# Mutating a nanobody against a fasciclin domain protein

The target, a fasciclin domain-containing protein from an unclassified Polynucleobacter (possibly one domain of it): MQLQNKVLKMSSSTYEHFEGCVLCGLIDTAISSGIFKIWTKLIKKSEWFQLLDNGGFFTLFIPTDAAFSRVPPEYLQALESNPEELNDFIDHFIVPEFASTKVHNSHYSSIAGDDLLIESNLSGPSVNRVSIKIENIIATNGMIHAVDSIDIFNTKKN

The starting binder, a 118-residue nanobody: QVQLVESGGGLVQPGGSLRLSCVDSRSISDYAFLNWYRQAPGKERELVAALARNGNPAYADSVKGRFTISRDNAKNTVYLQMRDLKPEDTAVYYCNLREPYVSGYGPWGQGTQVTVSS

Co-folded model of the target and the binder:
Amino acid sequence: MQLQNKVLKMSSSTYEHFEGCVLCGLIDTAISSGIFKIWTKLIKKSEWFQLLDNGGFFTLFIPTDAAFSRVPPEYLQALESNPEELNDFIDHFIVPEFASTKVHNSHYSSIAGDDLLIESNLSGPSVNRVSIKIENIIATNGMIHAVDSIDIFNTKKN
Amino acid sequence: QVQLVESGGGLVQPGGSLRLSCVDSRSISDYAFLNWYRQAPGKERELVAALARNGNPAYADSVKGRFTISRDNAKNTVYLQMRDLKPEDTAVYYCNLREPYVSGYGPWGQGTQVTVSS
């Protein structure tokens, strides 16, 4: 069955290609990787830090440190100093369900209400045209996708 | 005009239970995420439980295993079932909603007081 094969492949593939904690929750998995230092700093200040490991299954689209290097430093400073802006920002990267790249052309909603379209093509998997650099990282309570940009959500804001 | 009305608070002894309700005149399913916050005297308001549209919940460490968030779409009501209450749970409890494509959350209600005292 495709679902069974997907789970087995994800576990094996994720373990072989990902350096970090094996069989850890979402937060510890992200911290242990060493490539999400900026996001980790932000999430620790957010409302979600206390909740992510205490609920159901979540999928996180986490920008890498390389992705954040292309963001103006003053924007990051503003996020770190303004709790409302930080929490609003973090909400865009959390999906409250299983969201695998193995399910082609699928739509998911972030907790901020974004429509996140996951596609796979010859140039690799993407979410709203942002490259997914490391896909389907398994944690005990969810899944992580490492993304190449913070701009994975729609810019149509009031 | 969205108006959220919290109810169900009260005075209870340690180890007791209460069920809070949050009612919205609009359909709750129109929102991306529903939340319960609490604010103890002299403290900042904190998120304690959240419920996604698809029914997936999340909880703060301090309430995990004791609090359960749920919804009843027929009644346009979100519930917070609180069990094994402790004095540190004493606070005003608020529900709040995350609207799609809008920065921040909707307006705060009056809240409902929960007091846990021996």

Numbering is sequential along each chain, with no antibody scheme. Residues belong to the binder unless marked as the target's.

The site includes an acidic group (target Glu47, Asp88 and Asp91), a hydrophobic patch (target Trp48, Leu51, Phe58, Pro96 and Ile111) and exposed backbone around target Gly56 and Gly113. Nothing here has been assayed: all structures and effects on binding are computed.

## Variant 1: p.Ala50Lys and p.Arg98Tyr

Problem: How does predicted binding shift, if at all, with these mutations?

Solution: It shifts sharply downward, and the starting design remains the running best. In CDR3, Arg98 forms salt bridges with target Asp88 and Asp91, while Ala50 in CDR2 grazes target Leu51. The variant cannot be placed reliably on the target. Removing a charge beside acids or adding one beside a leucine could each be responsible.

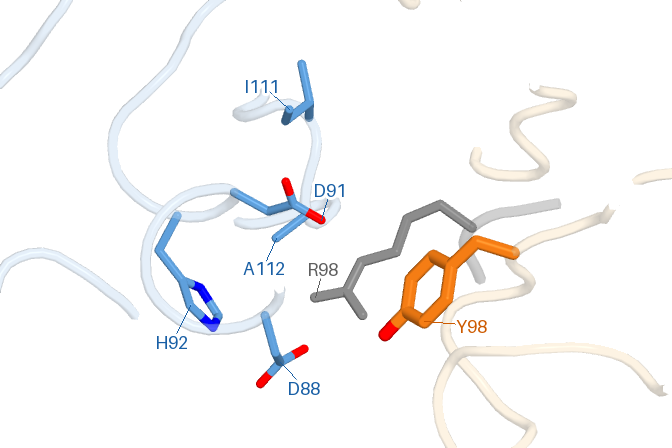
Mutation p.Arg98Tyr is laid onto the earlier pose, with the old side chain gray, the new one orange, and target residues including Asp88 and Asp91 blue. The close-ups each come from a single predicted structure, whose polar contacts are dashed; some don't hold up in repeat predictions, and the text doesn't count them.

## Variant 2: p.Pro100Val and p.Tyr105Arg

Problem: Say whether this pair raises predicted binding.

Solution: It does, and becomes the running best. Tyr105 hydrogen-bonds to target Asp91, whereas Arg105 forms salt bridges with target Glu47, Asp88 and Asp91 and rests against target Asn87. Also in CDR3, Val100 meets target Gly113 more fully than proline does, though Ala58 loses contact with target Trp48. Charge complementarity is a likely benefit, but neither mutation is tested alone.

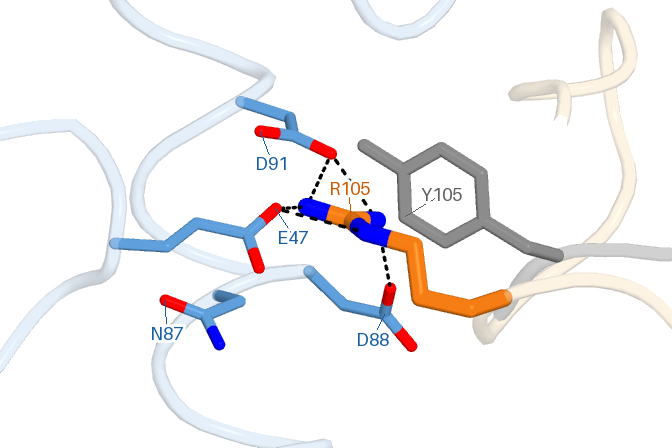
Mutation p.Tyr105Arg is shown with target Glu47, Asn87, Asp88 and Asp91.

## Variant 3: p.Pro57Ala and p.Arg105Tyr

Problem: Do these mutations favour binding or disfavour it?

Solution: They strongly disfavour it in the model and are dropped. The Arg105 salt bridges are removed, and Pro57, whose backbone bonds to that of target Gly56, is replaced. No dependable pose emerges. Lost charge pairing probably contributes but cannot explain everything, since the starting design docks with Tyr105.

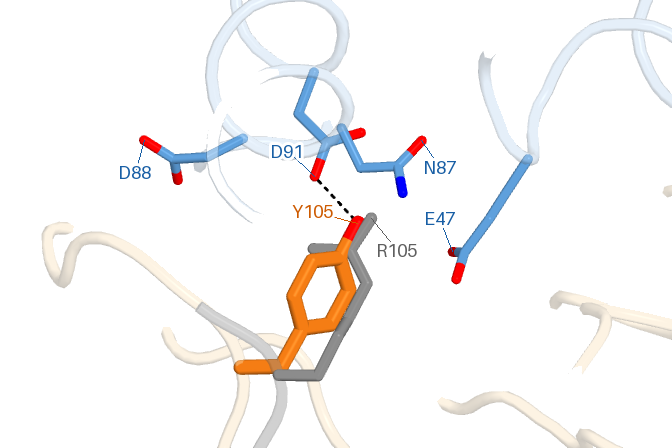
Mutation p.Arg105Tyr is shown with target Glu47, Asn87, Asp88 and Asp91.

## Variant 4: p.Ala32Ser

Problem: Does this mutation cost us anything in binding?

Solution: No, it gains predicted binding and joins the running best. In CDR1, Ala32 only brushes target Ile111. Serine sits against that residue and hydrogen-bonds to its backbone, while Val100 gains contact with target Ala112. The credit belongs to this lone mutation, plausibly because a hydroxyl adds a polar bond with little bulk.

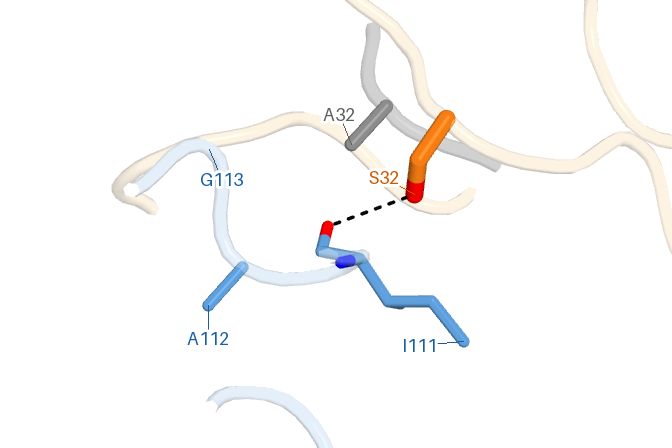
Mutation p.Ala32Ser appears with target Ile111, Ala112 and Gly113.

## Variant 5: p.Ser32Glu and p.Tyr101Leu

Problem: Can you tell how binding shifts, if at all, with this pair?

Solution: It is predicted to shift downward, so neither is kept. Glu32 loses serine's bond to target Ile111 and merely skims target Ser109 and Gly113, perhaps being too long. In CDR3, Leu101 keeps tyrosine's backbone bond to target Ala112 but loses its hydrogen bond to target Gly113. Their separate effects are unresolved.

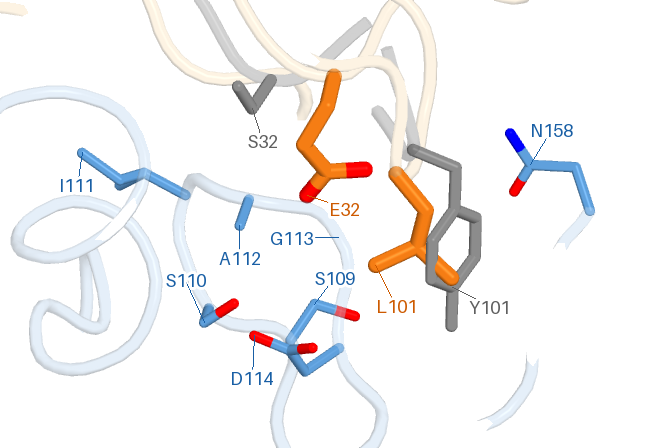
Mutations p.Ser32Glu and p.Tyr101Leu appear with target Ser109 through Asp114.

## Variant 6: p.Tyr59Glu and p.Arg98Ser

Problem: Say whether these mutations raise predicted binding.

Solution: They don't; they lower it greatly and are discarded. In the running best, Tyr59 of CDR2 bonds through its backbone to target Asn54, and Arg98 pairs with target Asp91. The variant has no trustworthy pose. Removing a positive charge while adding a negative one probably suits this acidic site poorly.

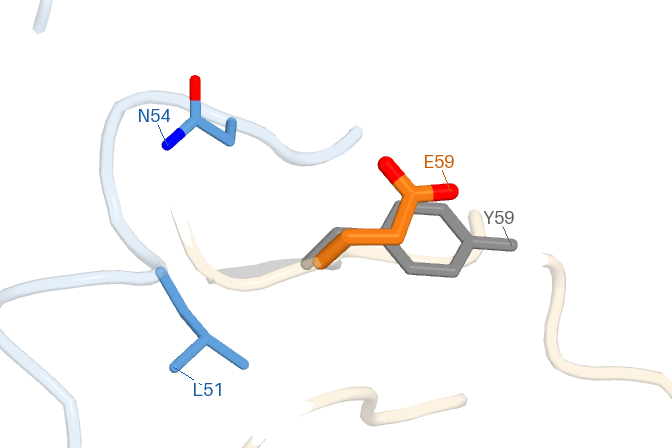
Mutation p.Tyr59Glu is laid onto the earlier pose beside target Leu51 and Asn54.

## Variant 7: p.Ser32Val and p.Arg105Ser

Problem: Does this pair favour binding or disfavour it?

Solution: It heavily disfavours modelled binding, and the running best stands. Valine lacks the hydroxyl that bonds to target Ile111, and serine cannot replace arginine's salt bridges to target Glu47, Asp88 and Asp91. With no reliable complex to inspect, either loss is only an inferred cause.

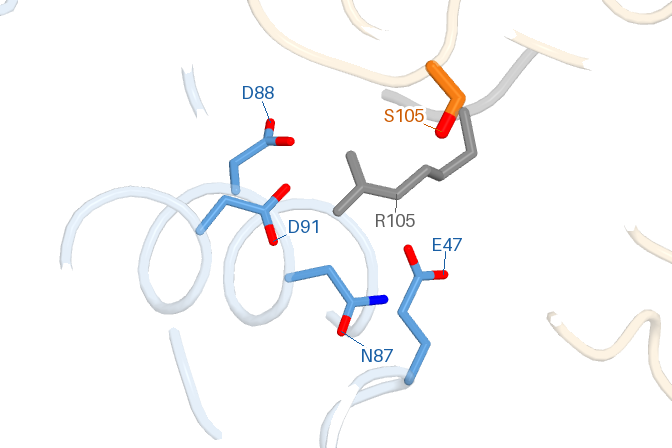
Mutation p.Arg105Ser is shown with target Glu47, Asn87, Asp88 and Asp91.

## Variant 8: p.Ala58Val and p.Tyr59Leu

Problem: Do these CDR2 mutations cost us anything in binding?

Solution: Yes, much predicted binding is lost, and both are dropped. Like alanine, Val58 lies against target Leu51 and Phe58. Leu59 still bonds to target Asn54, but the backbone-to-backbone link disappears, as does the bond from Asn56 to target Pro96. Branched side chains may displace CDR2, though these modest changes hardly explain so large a fall.

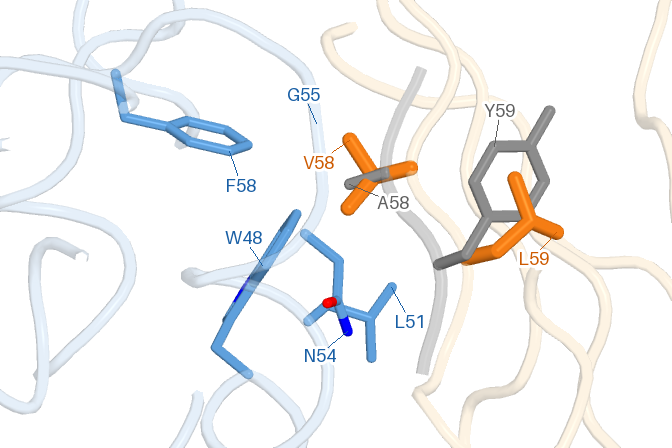
Mutations p.Ala58Val and p.Tyr59Leu appear with target Leu51, Asn54 and Phe58.

## Variant 9: p.Pro57Ala and p.Tyr101Gly

Problem: How does predicted binding shift, if at all, in this variant?

Solution: It doesn't shift appreciably, so the running best stays. Ala57 preserves the backbone bond to target Gly56. Gly101 gives up tyrosine's bonds to target Ala112 and Gly113, Ser32 disengages from target Ile111, and Asn56 loses its bond to target Gly56. The contacts don't explain why these losses are tolerated.

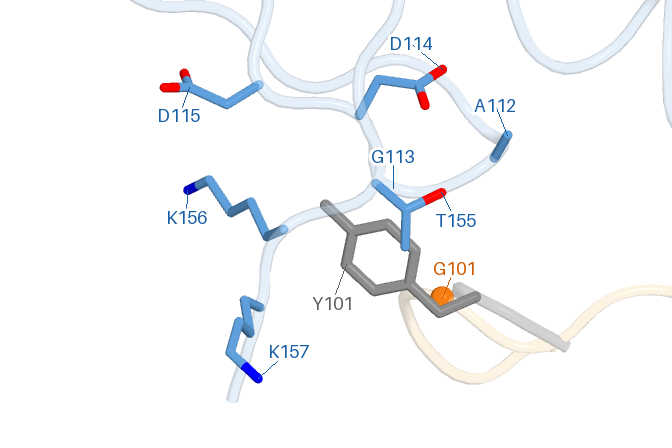
Mutation p.Tyr101Gly is shown with target Ala112, Gly113 and Lys157.

## Variant 10: p.Ser32Pro and p.Ser103Thr

Problem: Say whether this combination raises predicted binding.

Solution: It doesn't; it lowers it and is set aside. Pro32 cannot supply serine's hydrogen bond and scarcely reaches target Ile111. In CDR3, Thr103 only brushes target Asp88, as serine does. Val100 loses its packing against target Ala112, and Tyr101 its backbone bond there, suggesting a looser fit along this loop.

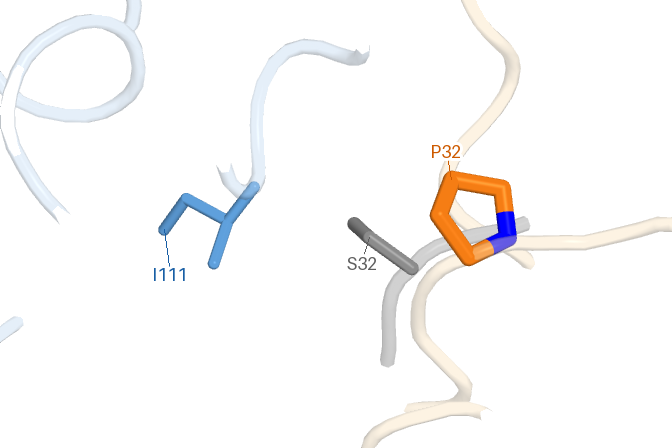
Mutation p.Ser32Pro appears beside target Ile111.

## Variant 11: p.Ser32Ala and p.Ser103Thr

Problem: Do these mutations favour binding or disfavour it?

Solution: They are predicted to disfavour it, and neither is kept. Ala32 touches target Ile111 without serine's hydrogen bond, and Thr103 settles against target Asp88. The same Val100 and Tyr101 contacts with target Ala112 vanish. Because this reverses variant 4, the missing hydroxyl is a likely cause, though threonine may contribute.

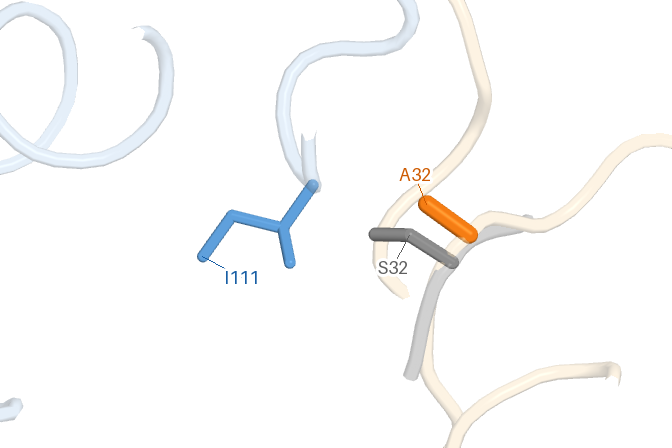
Mutation p.Ser32Ala appears beside target Ile111.

## Variant 12: p.Val100Gly and p.Tyr101Glu

Problem: Does this pair cost us anything in binding?

Solution: Yes, modelled binding is lost, and the running best stands. Valine's packing and tyrosine's hydrogen bonds at target Ala112 and Gly113 dwindle to glancing contact, and Ser32 leaves target Ile111. New contacts from Ala58 to target Trp48 and Arg105 to target Asn87 apparently don't compensate. Since variant 9 tolerates losing Tyr101, the missing valine or added negative charge is the likelier cause.

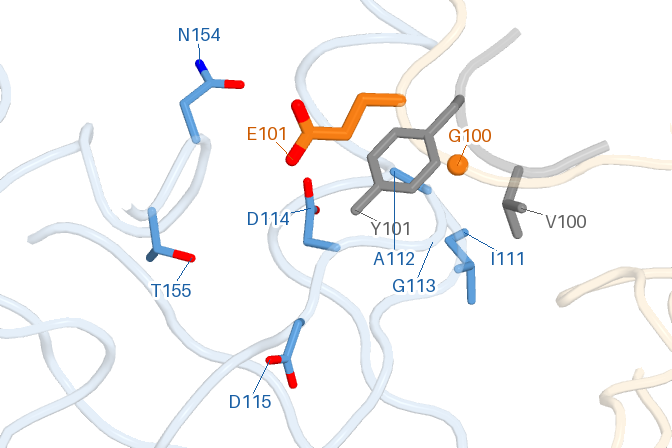
Mutations p.Val100Gly and p.Tyr101Glu appear with target Ile111 through Asp115.

## Variant 13: p.Arg98Gly and p.Gly104Asp

Problem: Which way, if any, does binding shift with these mutations?

Solution: It shifts far downward in the prediction, and both are discarded. Before mutation, Arg98 pairs with target Asp91 and the Gly104 backbone bonds to target Asp88; afterwards, no convincing pose is found. Losing arginine and placing aspartate near these acids may turn attraction into repulsion.

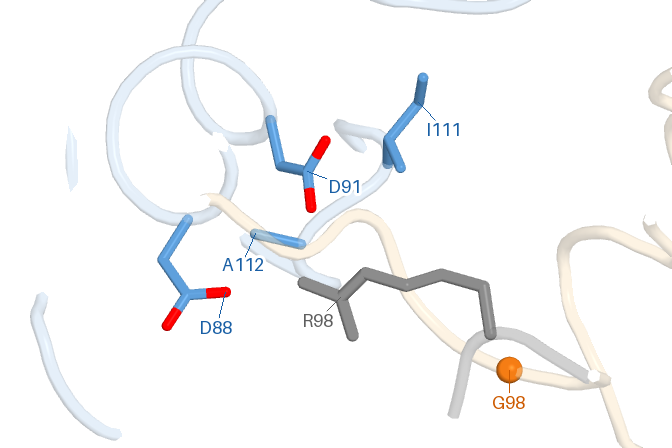
Mutation p.Arg98Gly is laid onto the earlier pose near target Asp88 and Asp91.

## Variant 14: p.Arg98Met and p.Val100Trp

Problem: Say whether this pair raises predicted binding.

Solution: It doesn't; it lowers it severely, and neither is kept. Methionine is long but cannot form arginine's salt bridge with target Asp91. Tryptophan may crowd target Ala112 and Gly113, where valine fits. Both ideas are inferences, as the variant's placement is uncertain.

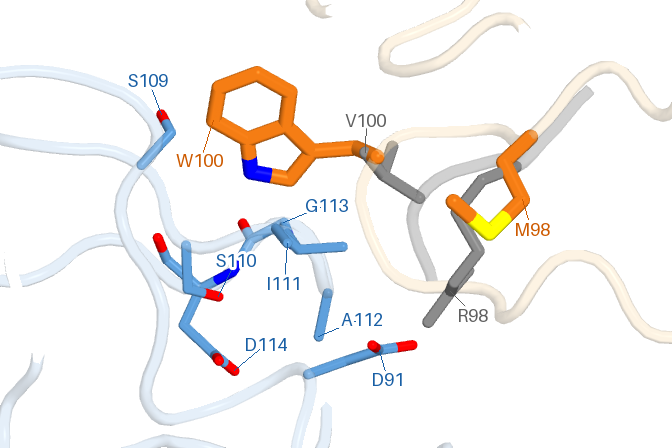
Mutations p.Arg98Met and p.Val100Trp are laid onto the earlier pose near target Asp91, Ala112 and Gly113.

## Variant 15: p.Phe33Lys and p.Tyr101Gly

Problem: Does this combination favour binding or disfavour it?

Solution: It favours predicted binding and becomes the running best. In CDR1, Phe33 lies against target Trp48, Phe58, Pro96 and Ile111. Lysine keeps contact with target Trp48 and Ile111 and adds a salt bridge to target Glu47. CDR2 gains packing against target Phe58 and Pro96.

Gly101 again sheds tyrosine's hydrogen bonds, while Ser32 and Val100 lose some packing. Since p.Tyr101Gly brings no gain in variant 9, lysine's greasy stem and charged tip are the likelier benefit, although no variant isolates it.

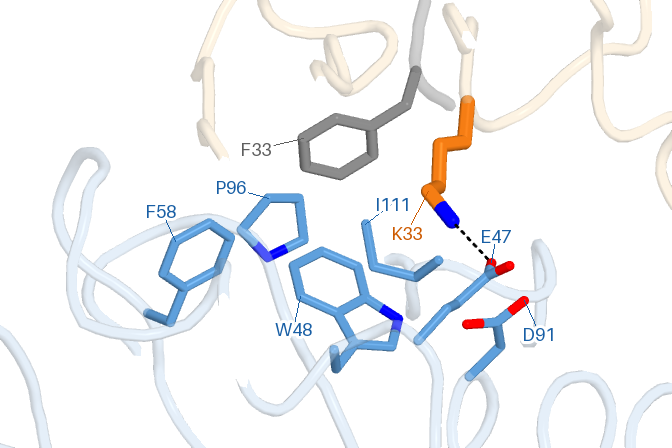
Mutation p.Phe33Lys is shown with target Glu47, Trp48, Phe58 and Ile111.

## Variant 16: p.Leu34Met and p.Ser103Arg

Problem: Do these mutations cost us anything in binding?

Solution: No cost; predicted binding roughly holds, and the running best is unchanged. Neither residue at position 34 steadily contacts the target. Arg103 trades serine's light touch on target Asp88 for a salt bridge with target Glu85, and Lys33 gains one with target Asp91. Extra salt bridges need not help, perhaps because stripping water from charges offsets their attraction.

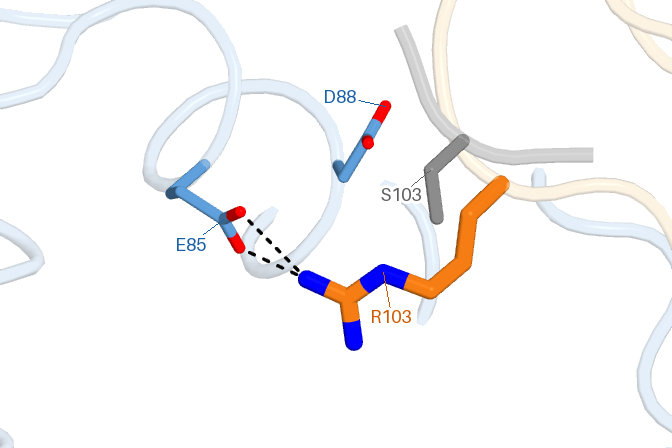
Mutation p.Ser103Arg appears with target Glu85 and Asp88.

## Variant 17: p.Ile28Leu and p.Asn56Gln

Problem: Can you tell how predicted binding shifts, if at all, with this pair?

Solution: It stays about level, and neither is carried forward. Position 28 makes no lasting target contact either way. Gln56 keeps asparagine's bonds to the backbone of target Phe57 and Pro96, but both it and Pro57 lose their bonds to target Gly56. Gains elsewhere, including a salt bridge from Lys33 to target Asp91, may balance the losses.

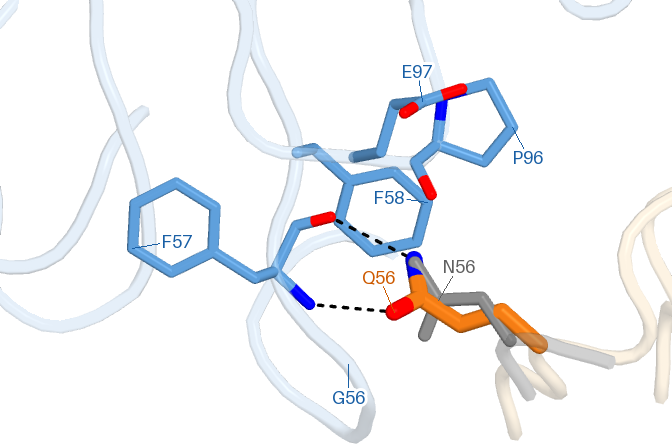
Mutation p.Asn56Gln appears with target Gly56, Phe57, Phe58 and Pro96.

## The final design

The overall best is variant 15, carrying p.Ala32Ser, p.Phe33Lys, p.Pro100Val, p.Tyr101Gly and p.Tyr105Arg. It is predicted to bind far better than the start, with a confidently modelled interface.

Its sequence: QVQLVESGGGLVQPGGSLRLSCVDSRSISDYSKLNWYRQAPGKERELVAALARNGNPAYADSVKGRFTISRDNAKNTVYLQMRDLKPEDTAVYYCNLREVGVSGRGPWGQGTQVTVSS

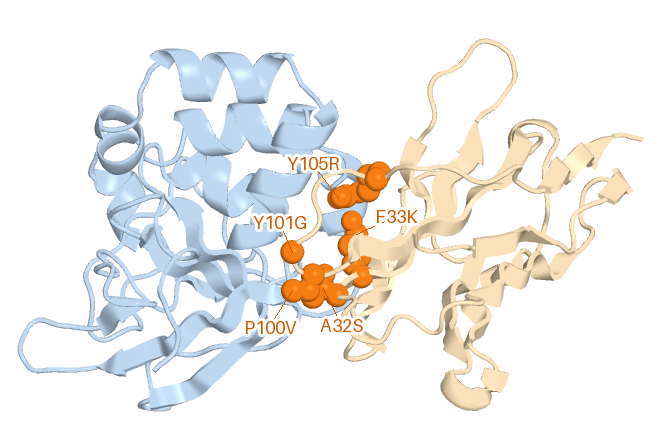
The final complex shows the target in pale blue and the binder in pale orange, with side chains that differ from the start as orange spheres.

## What this target wants from a binder

The predictions favour long, positive side chains facing target Glu47, Asp88 and Asp91, supplied by Lys33, Arg98 and Arg105. Every variant that removes either arginine fares far worse, although each carries a second mutation.

Along target Ile111 to Gly113, they favour compact residues: serine at 32, the only gain shown in isolation, and probably valine at 100. Position 101 can do without a ring.

In CDR2, the modelled interface uses the amides of Asn54 and Asn56 to bond to target backbone, along with main-chain bonds from positions 57 and 59. Small Ala52 and Ala58 meet the hydrophobic patch. In the framework, Tyr37 and Leu47 contact target Glu47, while Asp61 and Lys64 bond to target Asn54.

With the caution that these mutations come in pairs, the predictions argue against new acidic residues at 32, 59, 101 or 104, branched replacements at 58 and 59, and glycine or tryptophan at 100.